Designing a minibinder against a bacterial LpdD-like protein

The binder covers two adjoining surfaces of its target, a bacterial LpdD-like chaperone-like domain-containing protein. One is the open edge of a strand. The other is a hydrophobic patch between two helices, rimmed by charged and polar side chains.

Target sequence, which may be one domain of the protein: MGRVLRFETKTGVCDLEAAAVWVGSDLLVWIQGGEAPHIGAVAMAQPRPSLADPNKVSATTSVFAYVGHKEDMLAQKAAQTLASALNTRVVVTAGAHWDNLDSAGIKKVMANFNDLLGVVLQGLLRE

Starting binder, 65 residues: DPDRLSPAEFAELVRLAAKYFKGATEETLRRPGGTLQSNPDAGDDPAEQMRLMYLYMKYMDQLSQ

Modelled complex:
């Protein structure tokens, strides 16, 4: 098994963390946050030439969510972003939950998620 | 209630979900879970994708209450 790379946000509120490992040329990532570890969704993406610009890489993504879990959008966005940017097949799991999250909390989770993706991508590109 | 989707926000959620995911409809959103595939033809508008993610998470929290 290859080396596991770890990433996190440290805002103090609704923080997220990720771990990534290369499986040959394929990427496996898990994202978690909140009050208890779990997996709520999984997404799989494969890179493909963009339909709008065949000189750019896009991806086709499928996502599955367990009933009652909302992490499918997080998993999908991460898988889409990483597969496109790295031109590689990727699997992402996501499990992130905070009790009593209001609209401001949702926005905070989304902001931290975007920051996390940036850190993950930057870290993986340095490899 | 600012923490619940208005009818207009729900309509926007349905429109955006149908754009970015193949086969997403009002019915699939009312019975969440299972498998969806992204629509590669939807483009890459970051603001629109953030809006979709926000509305979806708010909706799913509403359903769990």
């Amino acid at each position: 098994m290859g080396r596991v790379l770890r990433f996190e946000t440290k805002t103090g509120v609704c923080d997220l963390e990720a771990a990534a490992v290369w499986v040959g040329s394929d990427l496996l990532v898990w994202i978690q946050g909140g009050e208890a570890p779990h997996i709520g969704a999984v997404a799989m993406a494969q890179p493909r030439p963009s339909l709008a610009d065949p000189n750019k890489v896009s991806a086709t993504t499928s996502v599955f969510a367990y009933v009652g879990h909302k992490e499918d959008m997080l998993a999908q966005k991460a898988a889409q972003t990483l597969a496109s940017a790295l031109n590689t097949r990727v699997v992402v799991t996501a499990g992130a939950h905070w009790d009593n999250l209001d609209s401001a909390g949702i926005k905070k989770v989304m902001a931290n998620f975007n920051d996390l993706l940036g850190v993950v991508l930057q870290g993986l590109l340095r490899e | 209630d600012p923490d619940r989707l208005s009818p207009a926000e729900f309509a926007e959620l349905v429109r955006l979900a149908a754009k970015y995911f193949k086969g997403a409809t009002e019915e699939t959103l009312r019975r969440p879970g299972g498998t969806l595939q992204s629509n590669p033809d939807a483009g890459d508008d970051p603001a629109e994708q953030m809006r979709l993610m926000y509305l979806y998470m708010k909706y799913m929290d509403q359903l769990s209450q």

Nothing here comes from binding measurements; every structure and outcome is predicted.

At the start, binder Gly34, Leu36 and Ser38 pair backbone to backbone with target Ala65, Val63 and Thr61. The binder's third helix lies across target Met73, Ile106, Met110 and Phe113. Each trial modifies the best design so far, called the baseline.

Trial 1. With Y54F, the interaction is predicted to be undisturbed. In the binder's third helix, Tyr54 rests against target Ser103, Ile106, Lys107 and Met110, and phenylalanine keeps the same neighbours. The hydroxyl therefore seems to add little. The starting design remains the baseline.

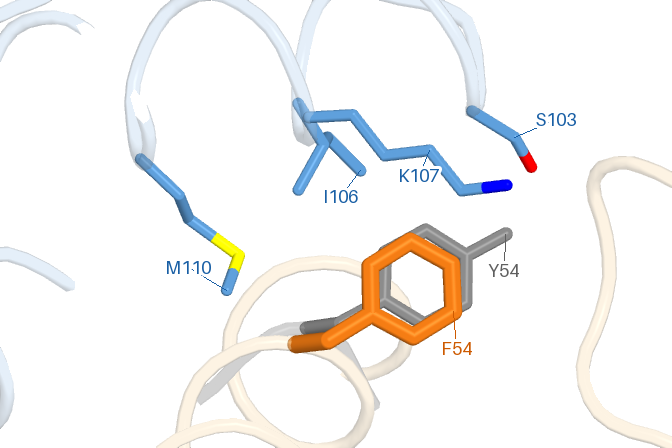
Y54F, with the old side chain in gray, the new one in orange, and target Ser103, Ile106, Lys107 and Met110 in blue. Each close-up shows one of several predicted models, with close polar atoms joined by dashes; the description keeps to bonds found in a majority of the models.

Trial 2. Versus the baseline, the L36K variant is predicted to be the stronger binder. Like the leucine, Lys36 pairs with the backbone of target Val63, but it also packs against that residue and forms a salt bridge with target Asp72. Elsewhere, binder Met53 gains contact with target Met73. The charge pair beside the strand is a plausible source of the gain, and L36K is kept.

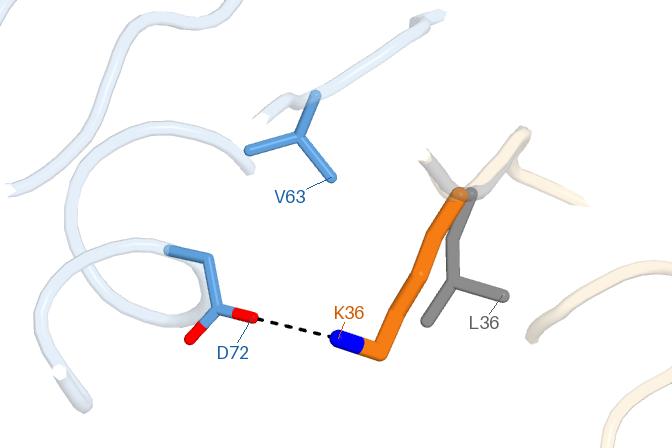
L36K beside target Val63 and Asp72.

Trial 3. With P2Q present, the binder's hold on the target is expected to stay about the same. Pro2, in the binder's N-terminal loop, makes a backbone hydrogen bond to target Ser103, whereas glutamine finds no lasting partner. That bond looks dispensable. The baseline keeps Pro2.

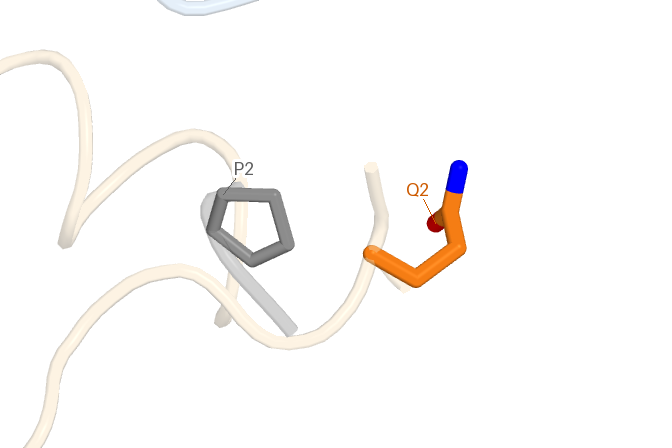
P2Q, with the old binder overlaid on the new pose and no target residue near enough to draw.

Trial 4. Together, M50E and Y54F appear beneficial to predicted binding. In the binder's third helix, Met50 lies against target Met110 and Asn114, while Glu50 only grazes Met110. Phe54 keeps the tyrosine's contacts and adds target Ser103, which this baseline had lost. Binder Met53 trades target Phe113 for Leu74. Y54F alone was neutral in trial 1, which points toward Glu50 or the combination, but the contacts do not explain the gain. Both changes enter the baseline.

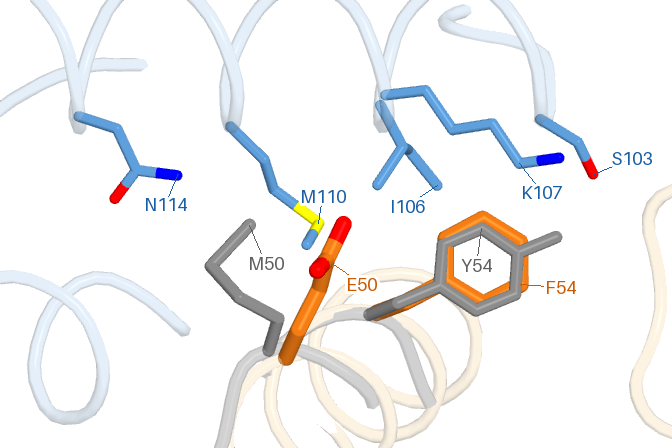
M50E and Y54F with target Ser103, Ile106, Lys107, Met110 and Asn114.

Trial 5. If F21G is made, the binder is predicted to bind worse. Phe21 reaches from a binder loop to target Met73 and Gln76. Glycine loses these contacts, and binder Lys36 stops packing against target Val63. Removing the ring probably uncovers part of the hydrophobic patch and may also loosen the loop. Phe21 stays.

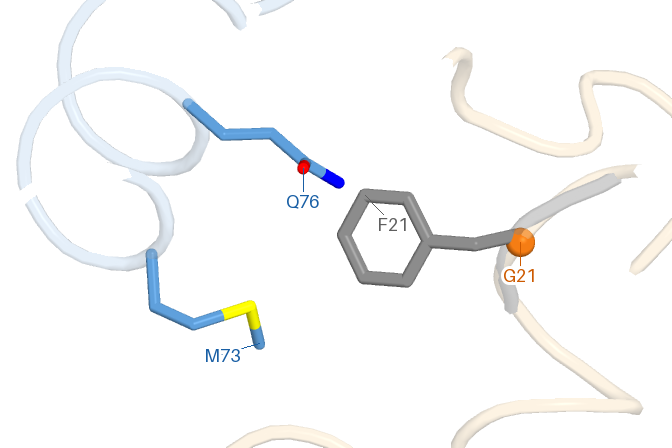
F21G next to target Met73 and Gln76.

Trial 6. When S38R is introduced into the baseline, modelled binding is greatly improved. Just past the binder's strand, Ser38 contacts target Thr61. Arginine gives up one hydrogen bond to that residue, but keeps the backbone pairing and packing and extends to target Gln80. Binder Pro40 also settles against target Leu51, and binder Glu50 against target Met110, although binder Lys36 loses its packing with target Val63. The longer side chain may help by linking the target's strand edge to the neighbouring helix. S38R is carried forward.

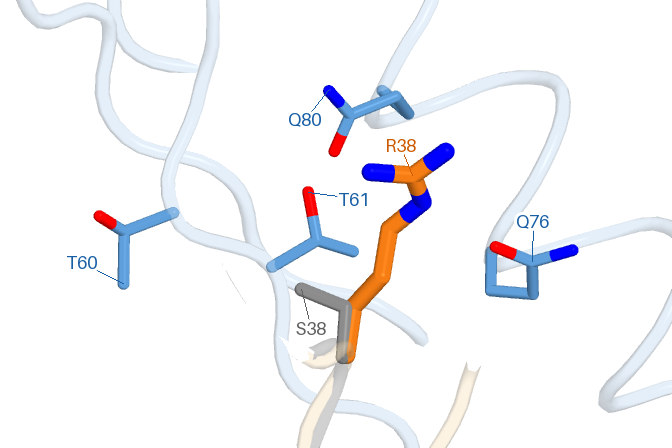
S38R among target Thr60, Thr61, Gln76 and Gln80.

Trial 7. F54Y leaves the computed interaction undisturbed. Either ring sits against target Ser103, Ile106, Lys107 and Met110. As in trial 1, the site seems indifferent to the hydroxyl, and the baseline retains Phe54.

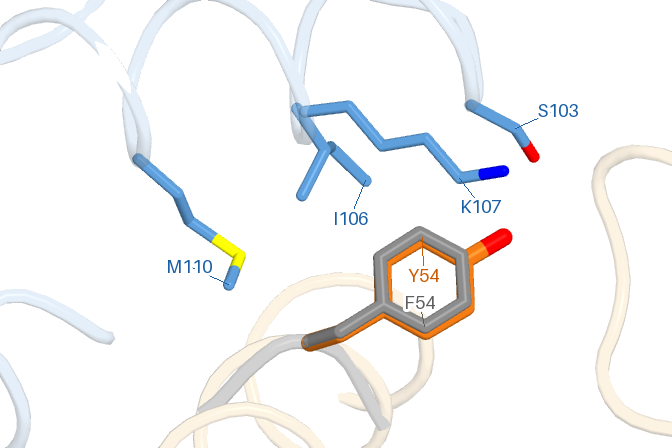
F54Y with target Ser103, Ile106, Lys107 and Met110.

Trial 8. Versus the baseline, the K58L variant is expected to be an equally good binder. Lysine and leucine at this third-helix position both touch target Ile106. The lysine's hydrocarbon stem probably already supplies what leucine offers, so the charge matters little. The change is not kept.

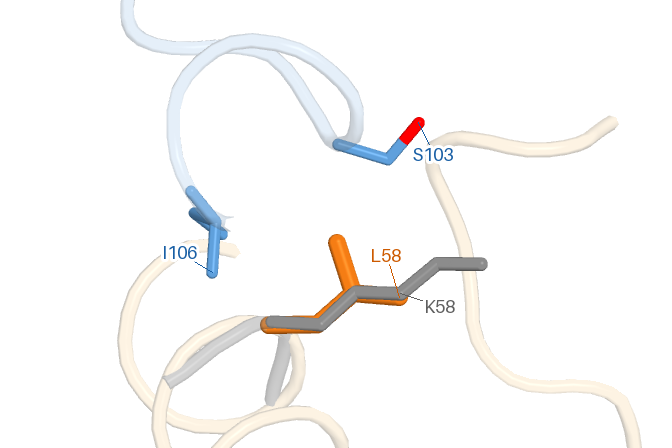
K58L near target Ser103 and Ile106.

Trial 9. With D3L in place, the binder's predicted grip holds steady. Asp3, in the binder's N-terminal loop, lies against target Asp102 and hydrogen-bonds to the backbone and side chain of target Ser103. Leucine keeps only the Asp102 contact. Such peripheral bonds may be worth little because water can replace them. The baseline is unchanged.

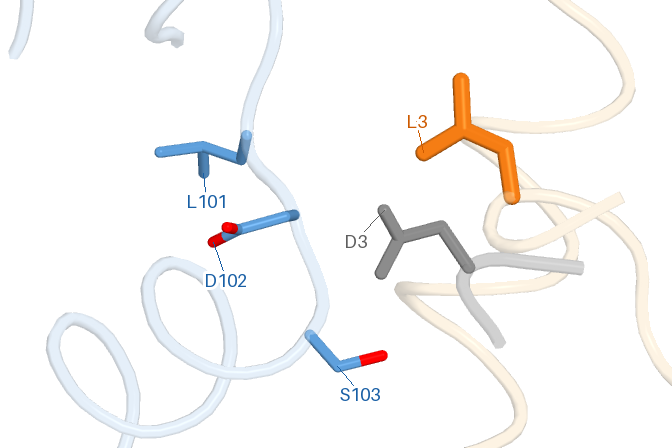
D3L beside target Leu101, Asp102 and Ser103.

Trial 10. The pair G33V and P40F appears detrimental to modelled binding. Both positions lie in loops flanking the binder's strand. Gly33 brushes target Ala65, Tyr66 and Val67, while valine makes no stable contact. Phe40 leaves the proline's place on target Leu51, meeting target Thr60 and making a backbone hydrogen bond to target Arg48. New contacts form along the target strand at Thr61, Val63 and Phe64, and binder Met60 loses target Gly68. Glycine and proline may support loop shapes that the replacements disturb, but neither change can be singled out. Both are dropped.

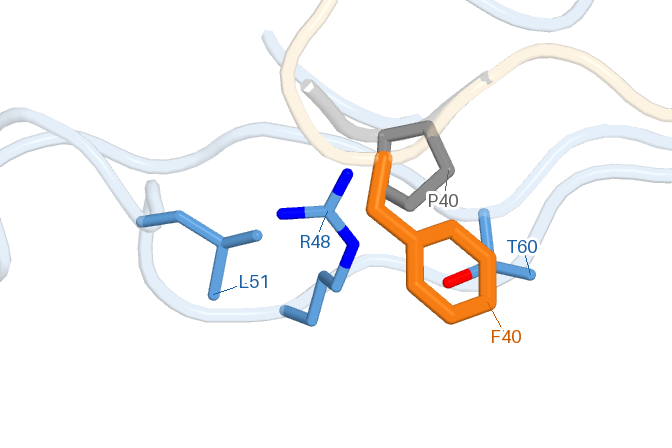
P40F with target Arg48, Leu51 and Thr60.

Trial 11. If D44A and M53I are made, the binder is predicted to bind equally well. Alanine loses the faint contacts of binder loop residue Asp44 with target Ser58 and Gln80. In the third helix, Ile53 keeps target Met73, Lys77 and Met110 but misses Leu74 and Phe113, which methionine reaches. Target Lys77 swaps a hydrogen bond with binder Gln49 for a salt bridge with binder Glu50, and binder Arg38 gains a hydrogen bond to target Gln80. These and other shifts may cancel out. Neither change is kept.

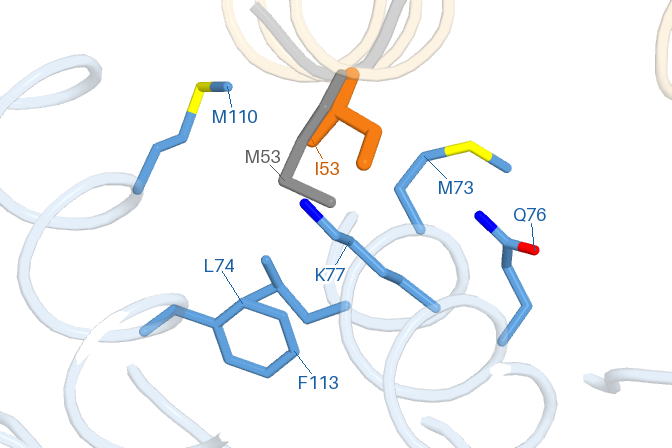
M53I among target Met73, Leu74, Gln76, Lys77, Met110 and Phe113.

Trial 12. When F54N is introduced, predicted binding is sharply weakened. The ring's packing against target Ser103, Ile106, Lys107 and Met110 shrinks to glancing contact with Ile106 and Met110. Along the same binder helix, Gln49, Glu50 and Asp61 also lose contacts. Asparagine is probably too small and polar to cover this patch, and Phe54 stays.

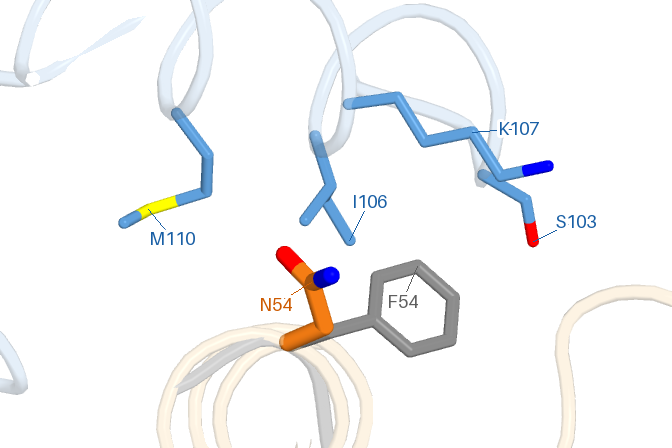
F54N facing target Ser103, Ile106, Lys107 and Met110.

Trial 13. Due to R38Y, the modelled interaction is severely undermined. Tyrosine preserves the arginine's contacts with target Thr61 and Gln80 and even adds Gln76, while binder Pro40 comes away from target Leu51. These differences hardly account for so large a loss. Arginine's charge or flexibility may matter more than bulk here, and the baseline keeps Arg38.

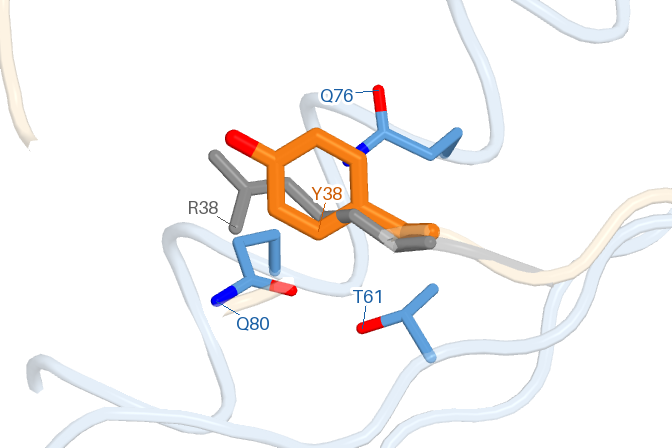
R38Y with target Thr61, Gln76 and Gln80.

Trial 14. Versus the baseline, the F54K variant is predicted to be a far weaker binder. Lysine loses the ring's packing on the target helix and puts a positive charge near target Lys107. Binder Asp61 also stops packing against target Lys70. Repulsion may contribute, but uncharged asparagine also fares badly, so the missing ring is the likely common cause. The change is discarded.

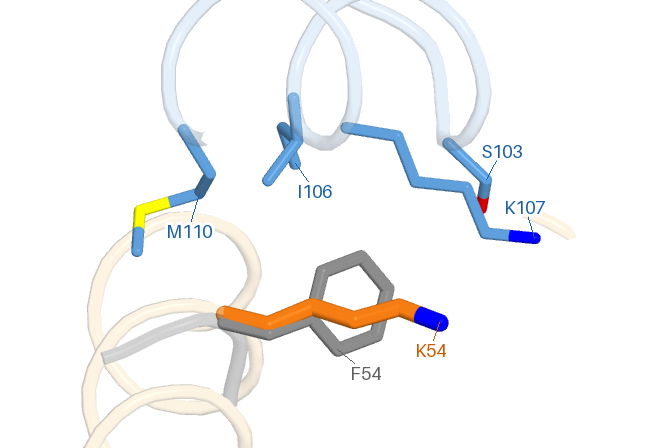
F54K facing target Ser103, Ile106, Lys107 and Met110.

Trial 15. With D44E present, the binder's hold is expected to neither tighten nor loosen. Binder Asp44 only skims target Ser58 and Gln80, and the longer glutamate hydrogen-bonds to both. The cost of ordering and desolvating a flexible side chain may offset those bonds. Asp44 stays.

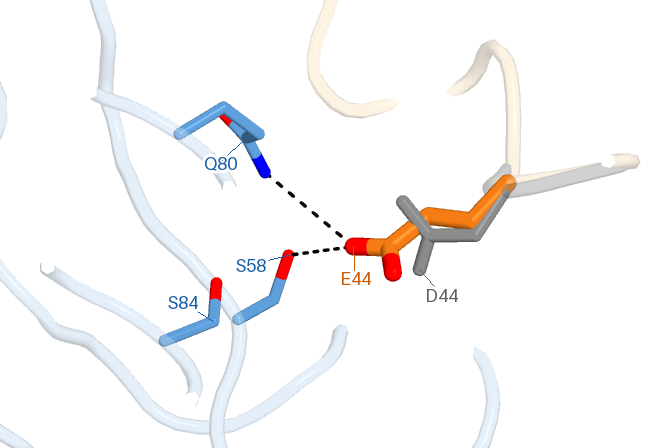
D44E near target Ser58, Gln80 and Ser84.

Trial 16. D3Q appears inconsequential for predicted binding. Like leucine in trial 9, glutamine stays against target Asp102 and gives up the aspartate's hydrogen bonds to target Ser103. This binder position seems to accept charged, polar and hydrophobic side chains alike, and the baseline stands.

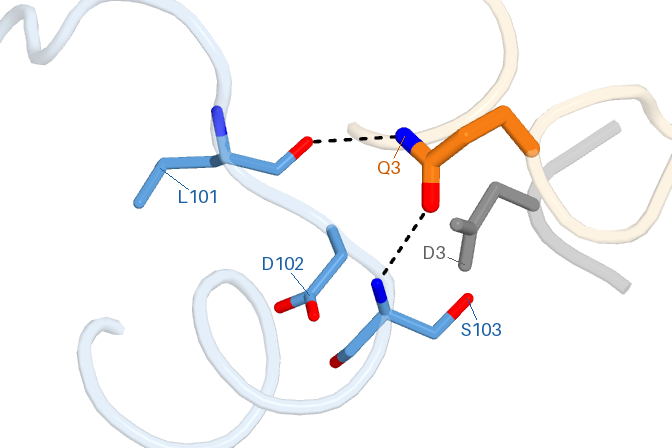
D3Q beside target Leu101, Asp102 and Ser103.

The best design overall is the one from trial 6, carrying L36K, S38R, M50E and Y54F. It is predicted to bind far better than the starting design, and its interface is modelled with confidence.

Final binder: DPDRLSPAEFAELVRLAAKYFKGATEETLRRPGGTKQRNPDAGDDPAEQERLMFLYMKYMDQLSQ

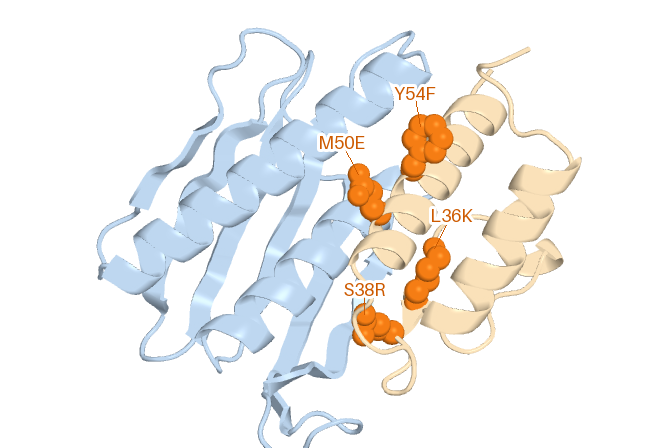
The final complex, with the target in pale blue, the binder in pale orange and the side chains that differ from the start as orange spheres.

Along the target's strand edge, the predictions favor backbone pairing through binder positions 34, 36 and 38, with long, positively charged side chains at the last two. Lys36 meets target Asp72, and Arg38 spans target Thr61 and Gln80. Over the helical patch, they favor an aromatic ring at binder position 54, either phenylalanine or tyrosine, and Phe21 against target Met73. Binder Met53 adds hydrophobic cover, while binder Tyr56 and Asp61, never varied, engage target Asp72 and Lys70. Glutamate at binder position 50 is favored in combination with Y54F.

Binder positions 2, 3, 44 and 58 tolerate the changes tried, and gaining or losing a peripheral hydrogen bond makes little predicted difference. The predictions argue against asparagine or lysine at binder position 54, tyrosine at 38, glycine at 21, and the combination of G33V and P40F.